# Mutations in a minibinder for a TetR family regulator

A loop glycine, followed by two prolines, stands out in the mostly helical binding site of this target, a TetR family transcriptional regulator from Actinomycetes.

Target sequence: MSQHAASVGTRARLLAAAREEFAAHGMGGARVDRIAEQAGANKERIYGYFGSKEKLFAAVVAEALAEHAALLGPPTGDPAEYAGRIYDLHQQNPHMLRLMMWEALHYGTGTLPAEEQRTARYRDMITELSATPDTPTDPRAAHTFLALLGIAVLPAAFPQLTRLILGPAADTPTTRGHVVELARRMTTGAPVSGETSRLAGEHSDGADDLIR

Starting minibinder, 94 residues: GDEEKKKKLKKYIKELKEAIKKLEKILKKIEKADRDDDDGDDGKEQDQKRIALLRTLIKVFKESLAEIKKTGALTAAKYFAQIAQDVVDSLDSQ

Computed backbone of the complex, before any changes:
């Protein structure tokens, strides 16, 4: 019997166990021996299938990203409703976001696994969300998308910060409504023109005083 | 032009169909292993969670395929073909 034919279930069990271990402990805190025990395998199987603990972590993140993308669906239709879908999915599935935060801590400012492919997929999403027939792509589209992700993801990423700022208003339906409304304002004709600067232009001293 | 869009759409539909078939085979293997396992409650609970997630993903991909065939939406076809293959690769990769 070939090792490959016997191994499909074992590899899947190892990946599932690794997902739980990395979500709980991060790359640094995760233990290969706990992963192997949970999967009913020995740790030589981990190195055989994945090569290293870090490569196993990369595989866990890749699986989670693919699952998240499948459930989220393509970036079509109203960008504000798309932000609401992002918000809902992270509220329902905290493991994905936790793994992304561990990935960020592990790699710091360095290059991510599959960075070129992941960049290309974001480019396609940004293009689709910002594209209209007969209108040039907005050159600010990438920053708008980043801001949209920020408001949709932040409550799940930092629930304590959210509670400190919003207090009792931190319930899911109220916060979701504000995420969608803010996303709508960001995507539907808020020009970079002087309207924002008129509100701040005469008396910017208050914010500057706080920074000083 | 339009001929290139039609060719790409047919390609993505084929890729999505193939990925769904692969996922269904993987699901059957996992379901068979779960039935043959006389393990305790903890092992059965984890297998049931994996089975439920994979069933949900297959349902999403099948519904997306049907909508793509109906609408001809090339963007959705590319998106789901790529993501379905990523799920296959995560479960069956060497």
């Amino acid at each position: 019997m070939s090792q490959h034919a016997a191994s499909v279930g074992t590899r899947a069990r190892l990946l599932a166990a690794a997902r739980e271990e990395f979500a709980a402990h991060g790359m640094g805190g995760a233990r290969v021996d706990r992963i192997a025990e949970q999967a009913g395998a020995n740790k030589e199987r981990i190195y055989g299938y994945f090569g290293s603990k870090e490569k196993l972590f990369a595989a866990v993140v890749a699986e989670a990203l693919a699952e998240h993308a499948a459930l989220l669906g393509p970036p079509t239709g109203d960008p504000a409703e798309y932000a609401g879908r992002i918000y809902d999915l992270h509220q329902q599935n905290p493991h994905m976001l936790r793994l992304m935060m561990w990935e960020a801590l592990h790699y710091g400012t360095g290059t991510l696994p599959a960075e070129e492919q992941r960049t290309a997929r974001y480019r396609d999403m940004i293009t689709e969300l910002s594209a209209t027939p007969d209108t040039p792509t907005d050159p600010r589209a990438a920053h708008t998308f980043l801001a949209l992700l920020g408001i949709a993801v932040l409550p799940a990423a930092f629930p304590q910060l959210t509670r400190l700022i919003l207090g009792p208003a931190a319930d899911t339906p109220t916060t979701r409504g504000h995420v969608v409304e803010l996303a709508r304002r960001m995507t539907t004709g808020a020009p970079v023109s002087g309207e924002t600067s008129r509100l701040a232009g005469e008396h910017s001293d208050g914010a500057d005083d706080l920074i000083r | 032009g339009d001929e290139e869009k039609k060719k790409k759409l047919k390609k993505y539909i084929k890729e999505l169909k193939e990925a769904i078939k692969k996922l269904e085979k993987i699901l059957k293997k996992i379901e068979k292993a779960d039935r043959d396992d006389d393990d305790g409650d903890d092992g059965k609970e984890q297998d049931q969670k994996r089975i439920a997630l994979l069933r949900t993903l297959i349902k999403v991909f099948k519904e997306s395929l049907a909508e793509i065939k109906k609408t001809g939406a090339l963007t959705a076809a590319k998106y789901f073909a790529q993501i379905a293959q990523d799920v296959v690769d995560s479960l069956d990769s060497q």

All structures and binding outcomes here come from computation, not measurement. Each candidate mutates the reference, the best binder so far, beginning with the starting design.

1. Binder T75, in helix 3, rests against target E128 and hydrogen-bonds to it; what does T75F do? It brings a large predicted gain and becomes the reference. The ring contacts target P74, P75, D124, M125 and E128, while binder Y79 leaves target P75. Covering this partly nonpolar patch probably outweighs the lost hydrogen bond.

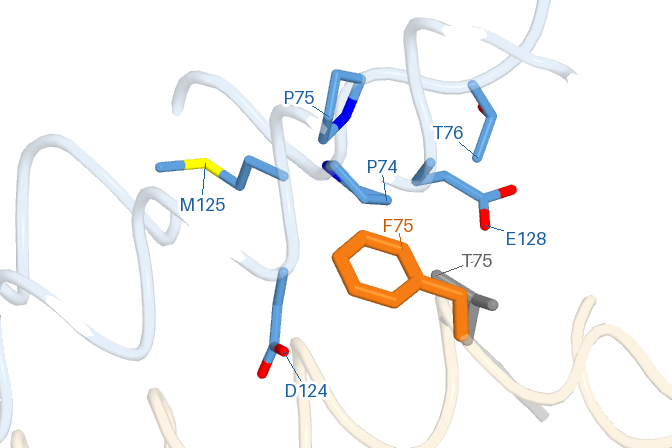
T75F is shown with the old side chain gray, the new one orange, and target residues including P74, P75, M125 and E128 blue. Only one of the repeated predictions is pictured each time, with dashes for its possible hydrogen bonds; the text follows the consensus of the predictions, so the two can differ.

2. What follows from S93E, at a loop serine that only grazes target R11? Predicted affinity is about the same, and the reference stays. The glutamate forms a salt bridge with target R11 and touches target Y49, but the cost of shedding water may offset the attraction.

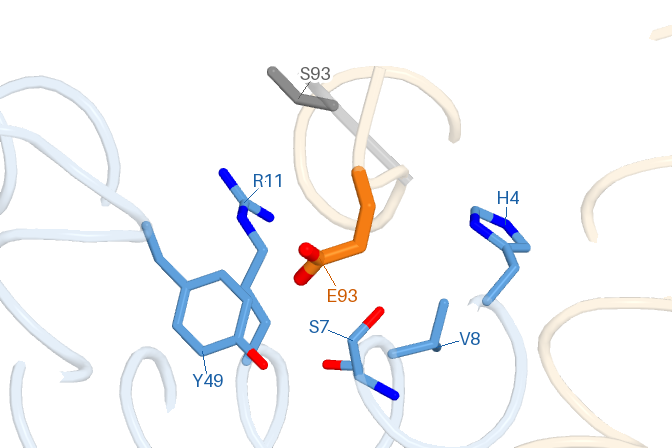
S93E is shown with target H4, S7, V8, R11 and Y49.

3. Binder S90, in helix 3, touches target E63 and has a backbone hydrogen bond to target R11; how does S90I fare? It is expected to enhance affinity and is carried forward. Isoleucine keeps both contacts and adds target A62, suggesting a fuller nonpolar fit. Elsewhere, binder I30 and Q46 gain contacts, while binder L57 leaves target L71.

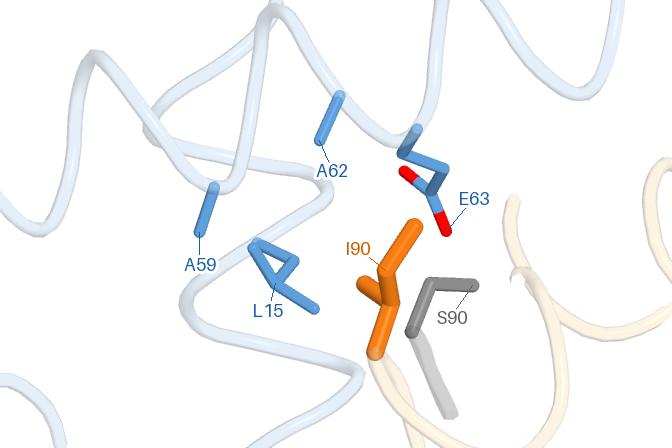
S90I appears beside target L15, A59, A62 and E63.

4. Does G43N matter, at a loop glycine that brushes target R13, Q38, A39 and G40? It is computed to be neutral and is not kept. Asparagine stays just as peripheral. Binder D37 gains a salt bridge to target R13, while binder Q46 and L57 lose contacts.

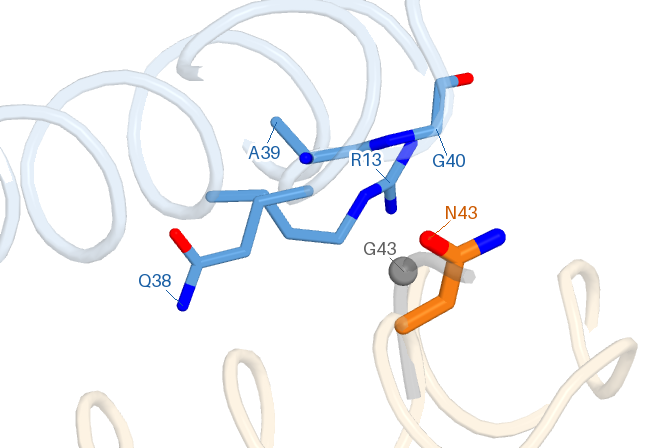
G43N is drawn with target R13, Q38, A39 and G40.

5. What about T56V+Q94F, where binder T56 in helix 2 skims target L71 and terminal Q94 has no lasting contact? The candidate scores level with the reference, which stands. Neither new side chain engages the target any further, so the added hydrophobic surface seems to go unused.

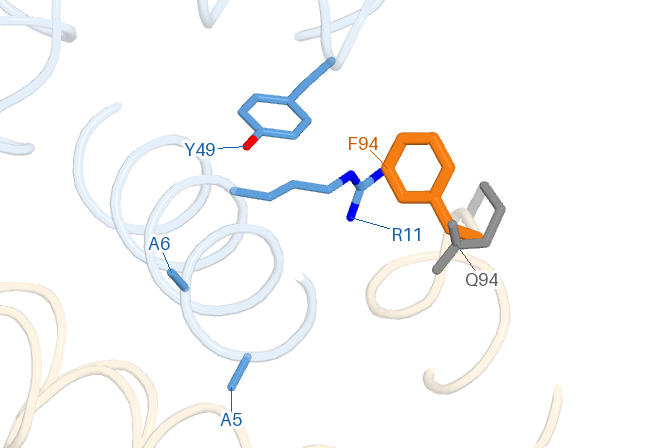
Q94F is shown with target A5, A6, R11 and Y49.

6. How does Q94S compare, shortening that same unengaged glutamine? Predicted affinity hardly moves, and the glutamine stays. Serine also finds no regular partner, consistent with a chain end that contributes little.

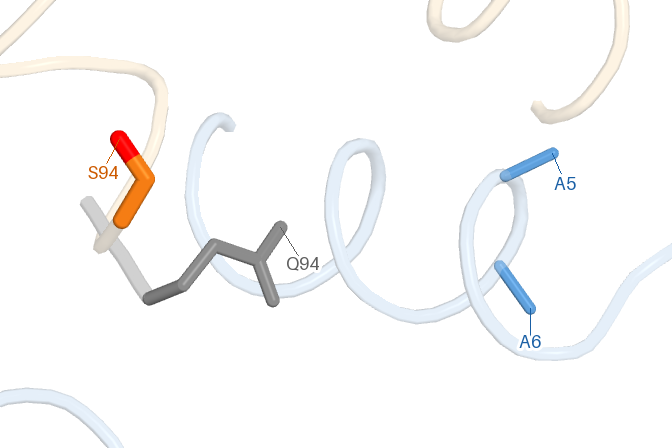
Q94S appears with target A5 and A6.

7. Binder Y79, in helix 3, lies against target A69, G73 and P74 and hydrogen-bonds to the backbone of the first two; what does Y79Q do? It is expected to reduce affinity sharply and is dropped. Glutamine retains only the contact with target P74. Although polar, it probably lacks the reach and rigidity with which tyrosine presents its hydroxyl to the backbone.

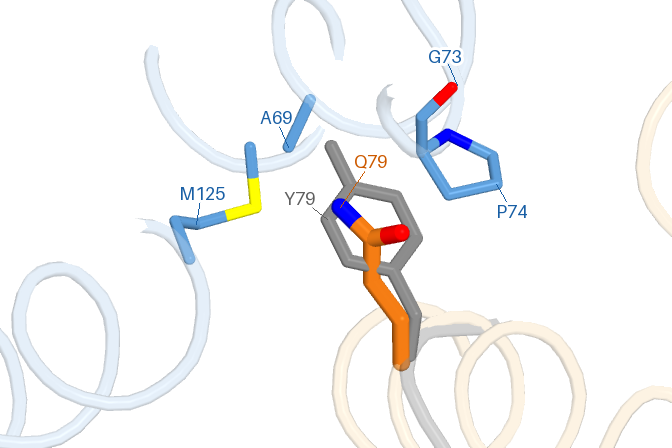
Y79Q is drawn beside target A69, G73, P74 and M125.

8. What happens with I90K, given that the isoleucine sits against target A62 and E63 and bonds through its backbone to target R11? A large predicted loss leaves the reference in place. Lysine keeps the backbone bond and target A62, but loses target E63 despite their opposite charges. A flexible, charged chain seems to suit this spot poorly.

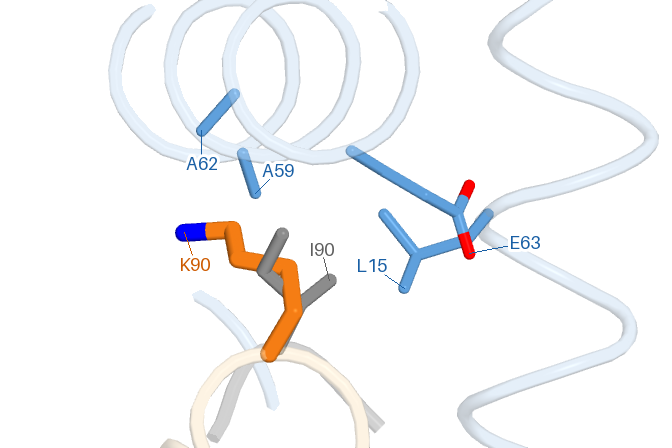
I90K is shown among target L15, A59, A62 and E63.

9. Binder R50, in helix 2, touches target A12 and A16, bonds to the A12 backbone and forms a salt bridge with target E63; how does R50Y fare? The computed result is a tie, so arginine stays. Tyrosine contacts target A12, L15, A16 and E63 and hydrogen-bonds to the last. The contacts may be equivalent, or the position may matter little.

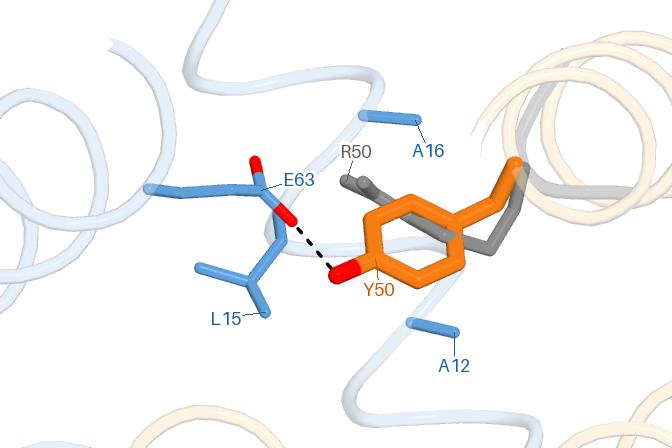
R50Y appears with target A12, L15, A16 and E63.

10. What comes of L57S+I83V, when binder L57 in helix 2 meets target E67 and binder I83 in helix 3 covers target A66, A69 and A70? The pair is computed to be strongly unfavorable and is discarded. Serine merely brushes target A70, and valine no longer reaches target A66. Thinner nonpolar packing is the likely cause, though neither mutation is tested alone.

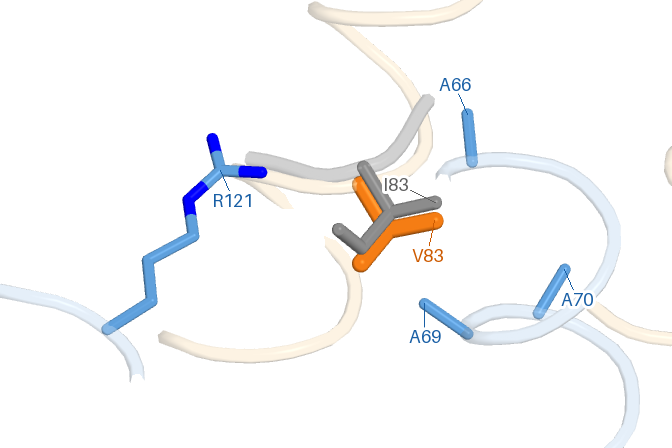
I83V is shown with target A66, A69, A70 and R121.

11. How does R50G fare, removing the side chain that meets target A12, A16 and E63? Expected affinity is essentially unchanged, as is the reference. Glycine makes no persistent contact, although binder L53 now reaches target E63. The arginine appears dispensable despite its interactions.

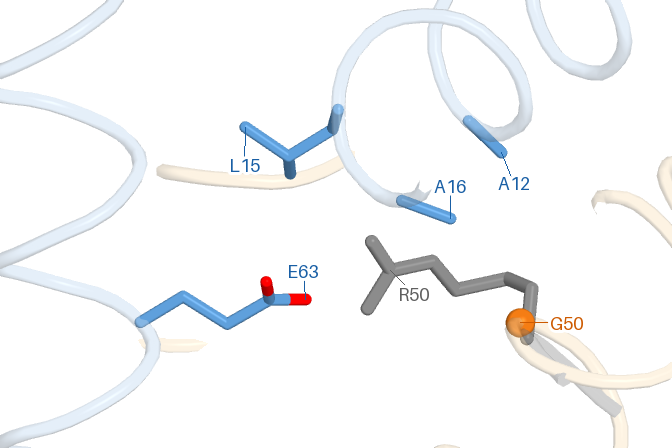
R50G is drawn with target A12, L15, A16 and E63.

12. What does G43Y do where the loop glycine lightly touches target R13, Q38, A39 and G40? It makes no clear predicted difference and is not adopted. The ring settles against target Q38, A39 and G40, and binder D37 pairs with target R13. These added contacts do not explain the flat result.

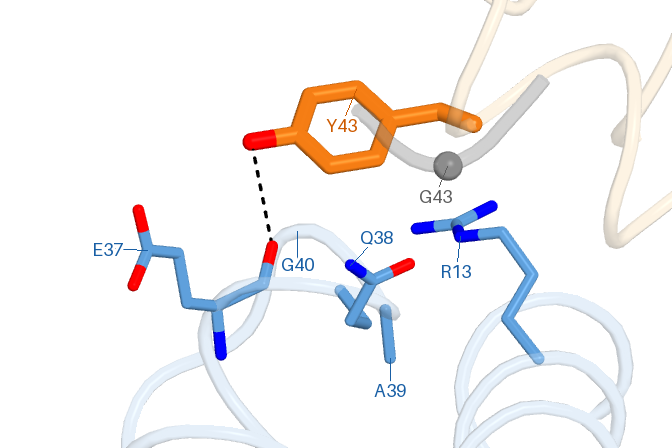
G43Y appears beside target R13, Q38, A39 and G40.

13. Binder Q82, in helix 3, has only a glancing contact with target R121; does Q82S change anything? By the score it matches the reference, which is retained. Serine hydrogen-bonds to target R121, perhaps only replacing a bond to water.

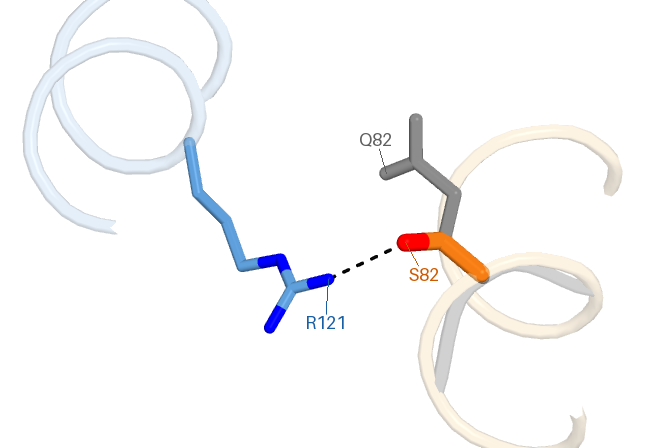
Q82S is shown with target R121.

14. What follows from F80S+Q82K in helix 3, where the phenylalanine lies on target A70, G73 and P74 and the glutamine grazes target R121? The candidate is inferior by the score and is set aside. Serine loses hold of the target, and lysine remains at the fringe of target R121. Losing the ring is a plausible cause, but repulsion between the positive charges could contribute.

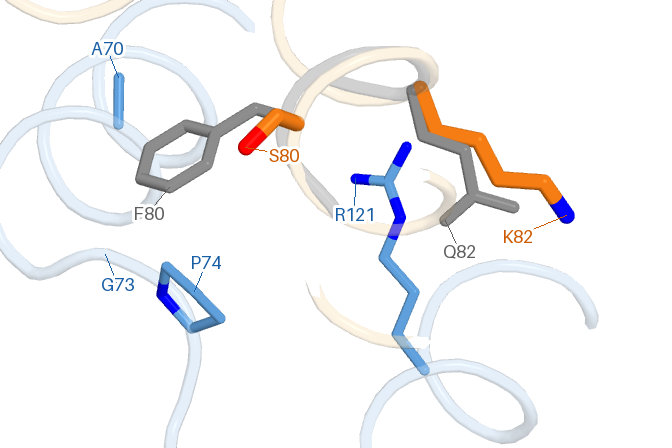
F80S+Q82K is drawn with target A70, G73, P74 and R121.

15. How does R50V+Y79R compare, replacing the arginine on target A12, A16 and E63 and the tyrosine on target A69, G73 and P74? It gives a predicted loss and is not kept. Valine touches only target A12. The new arginine abandons the backbone bonds for target R121, M125 and a salt bridge with E128, while binder F75 loses both target prolines. Since binder position 50 tolerates even glycine, Y79R is the likelier cause, though it is not isolated.

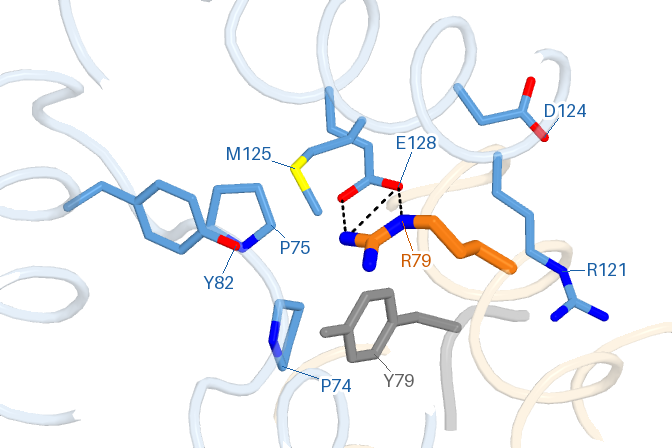
Y79R appears with target P74, P75, R121, M125 and E128.

16. Binder K49, in helix 2, forms a salt bridge with target E20, and binder I90 contacts target R11, A62 and E63; what does K49L+I90F do? Affinity is expected to fall steeply, so the reference holds. Leucine has no stable partner, while phenylalanine keeps the old contacts and adds target A66. Binder I30 and Q46 lose contacts. The missing salt bridge, a ring bulky enough to shift the binder, or both could be responsible.

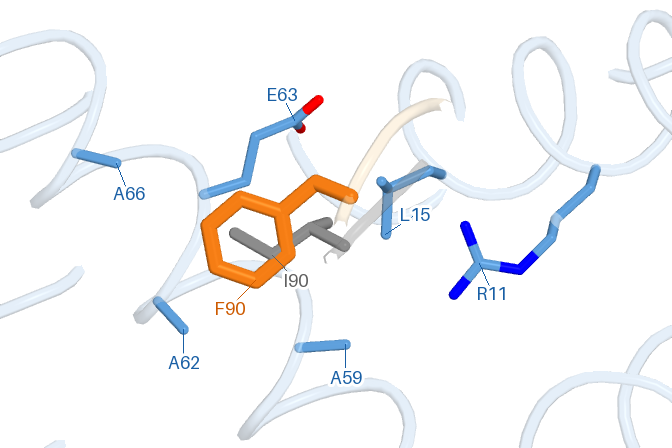
I90F is shown among target R11, A62, E63 and A66.

17. What about D47A+S93P, where the helix 2 aspartate forms a salt bridge with target R13 and the loop serine skims target R11? The pair is computed to be favorable and becomes the reference. Alanine still touches target R13, without the bridge, and proline rests on target R11. Binder K29 gains a hydrogen bond to target H4, as it also does in several neutral candidates. Binder R50 loses its bond to the target backbone and approaches the like-charged target R19. Proline may steady the tail, but neither mutation can be credited separately.

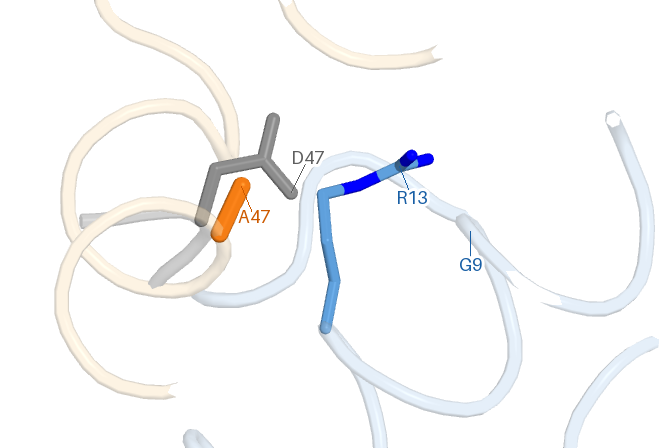
D47A is drawn with target G9 and R13.

The best design overall carries T75F+S90I+D47A+S93P. It shows a large predicted gain over the start, and its interface is modelled with confidence.

Final sequence: GDEEKKKKLKKYIKELKEAIKKLEKILKKIEKADRDDDDGDDGKEQAQKRIALLRTLIKVFKESLAEIKKTGALFAAKYFAQIAQDVVDILDPQ

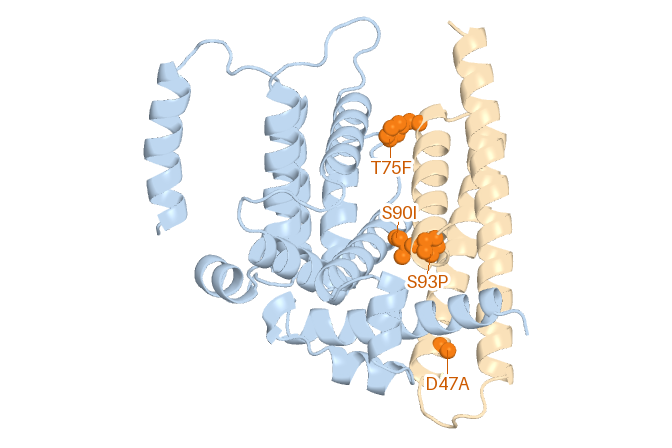
The whole final complex is shown with the target pale blue, the binder pale orange, and side chains that differ from the start as orange spheres.

The predictions favor a binder anchored by helix 3. They prefer phenylalanine at binder position 75, against target P74, P75 and M125; tyrosine at 79, bonding to the backbone of target A69 and G73; and a branched, nonpolar isoleucine at 90, against target A62 and E63. Evidence from paired mutations also supports keeping the binder's hydrophobic L57, F80 and I83, possibly its charged K49, and A47 together with P93.

The changes to avoid, by these predictions, are replacing the binder's tyrosine at 79, placing lysine or perhaps a bulky ring at 90, and trimming the nonpolar side chains that face target A66 through P74. Binder positions 43, 50, 56, 82 and 94 tolerate substitution without benefit, and an extra hydrogen bond or salt bridge at the rim does not by itself raise predicted affinity.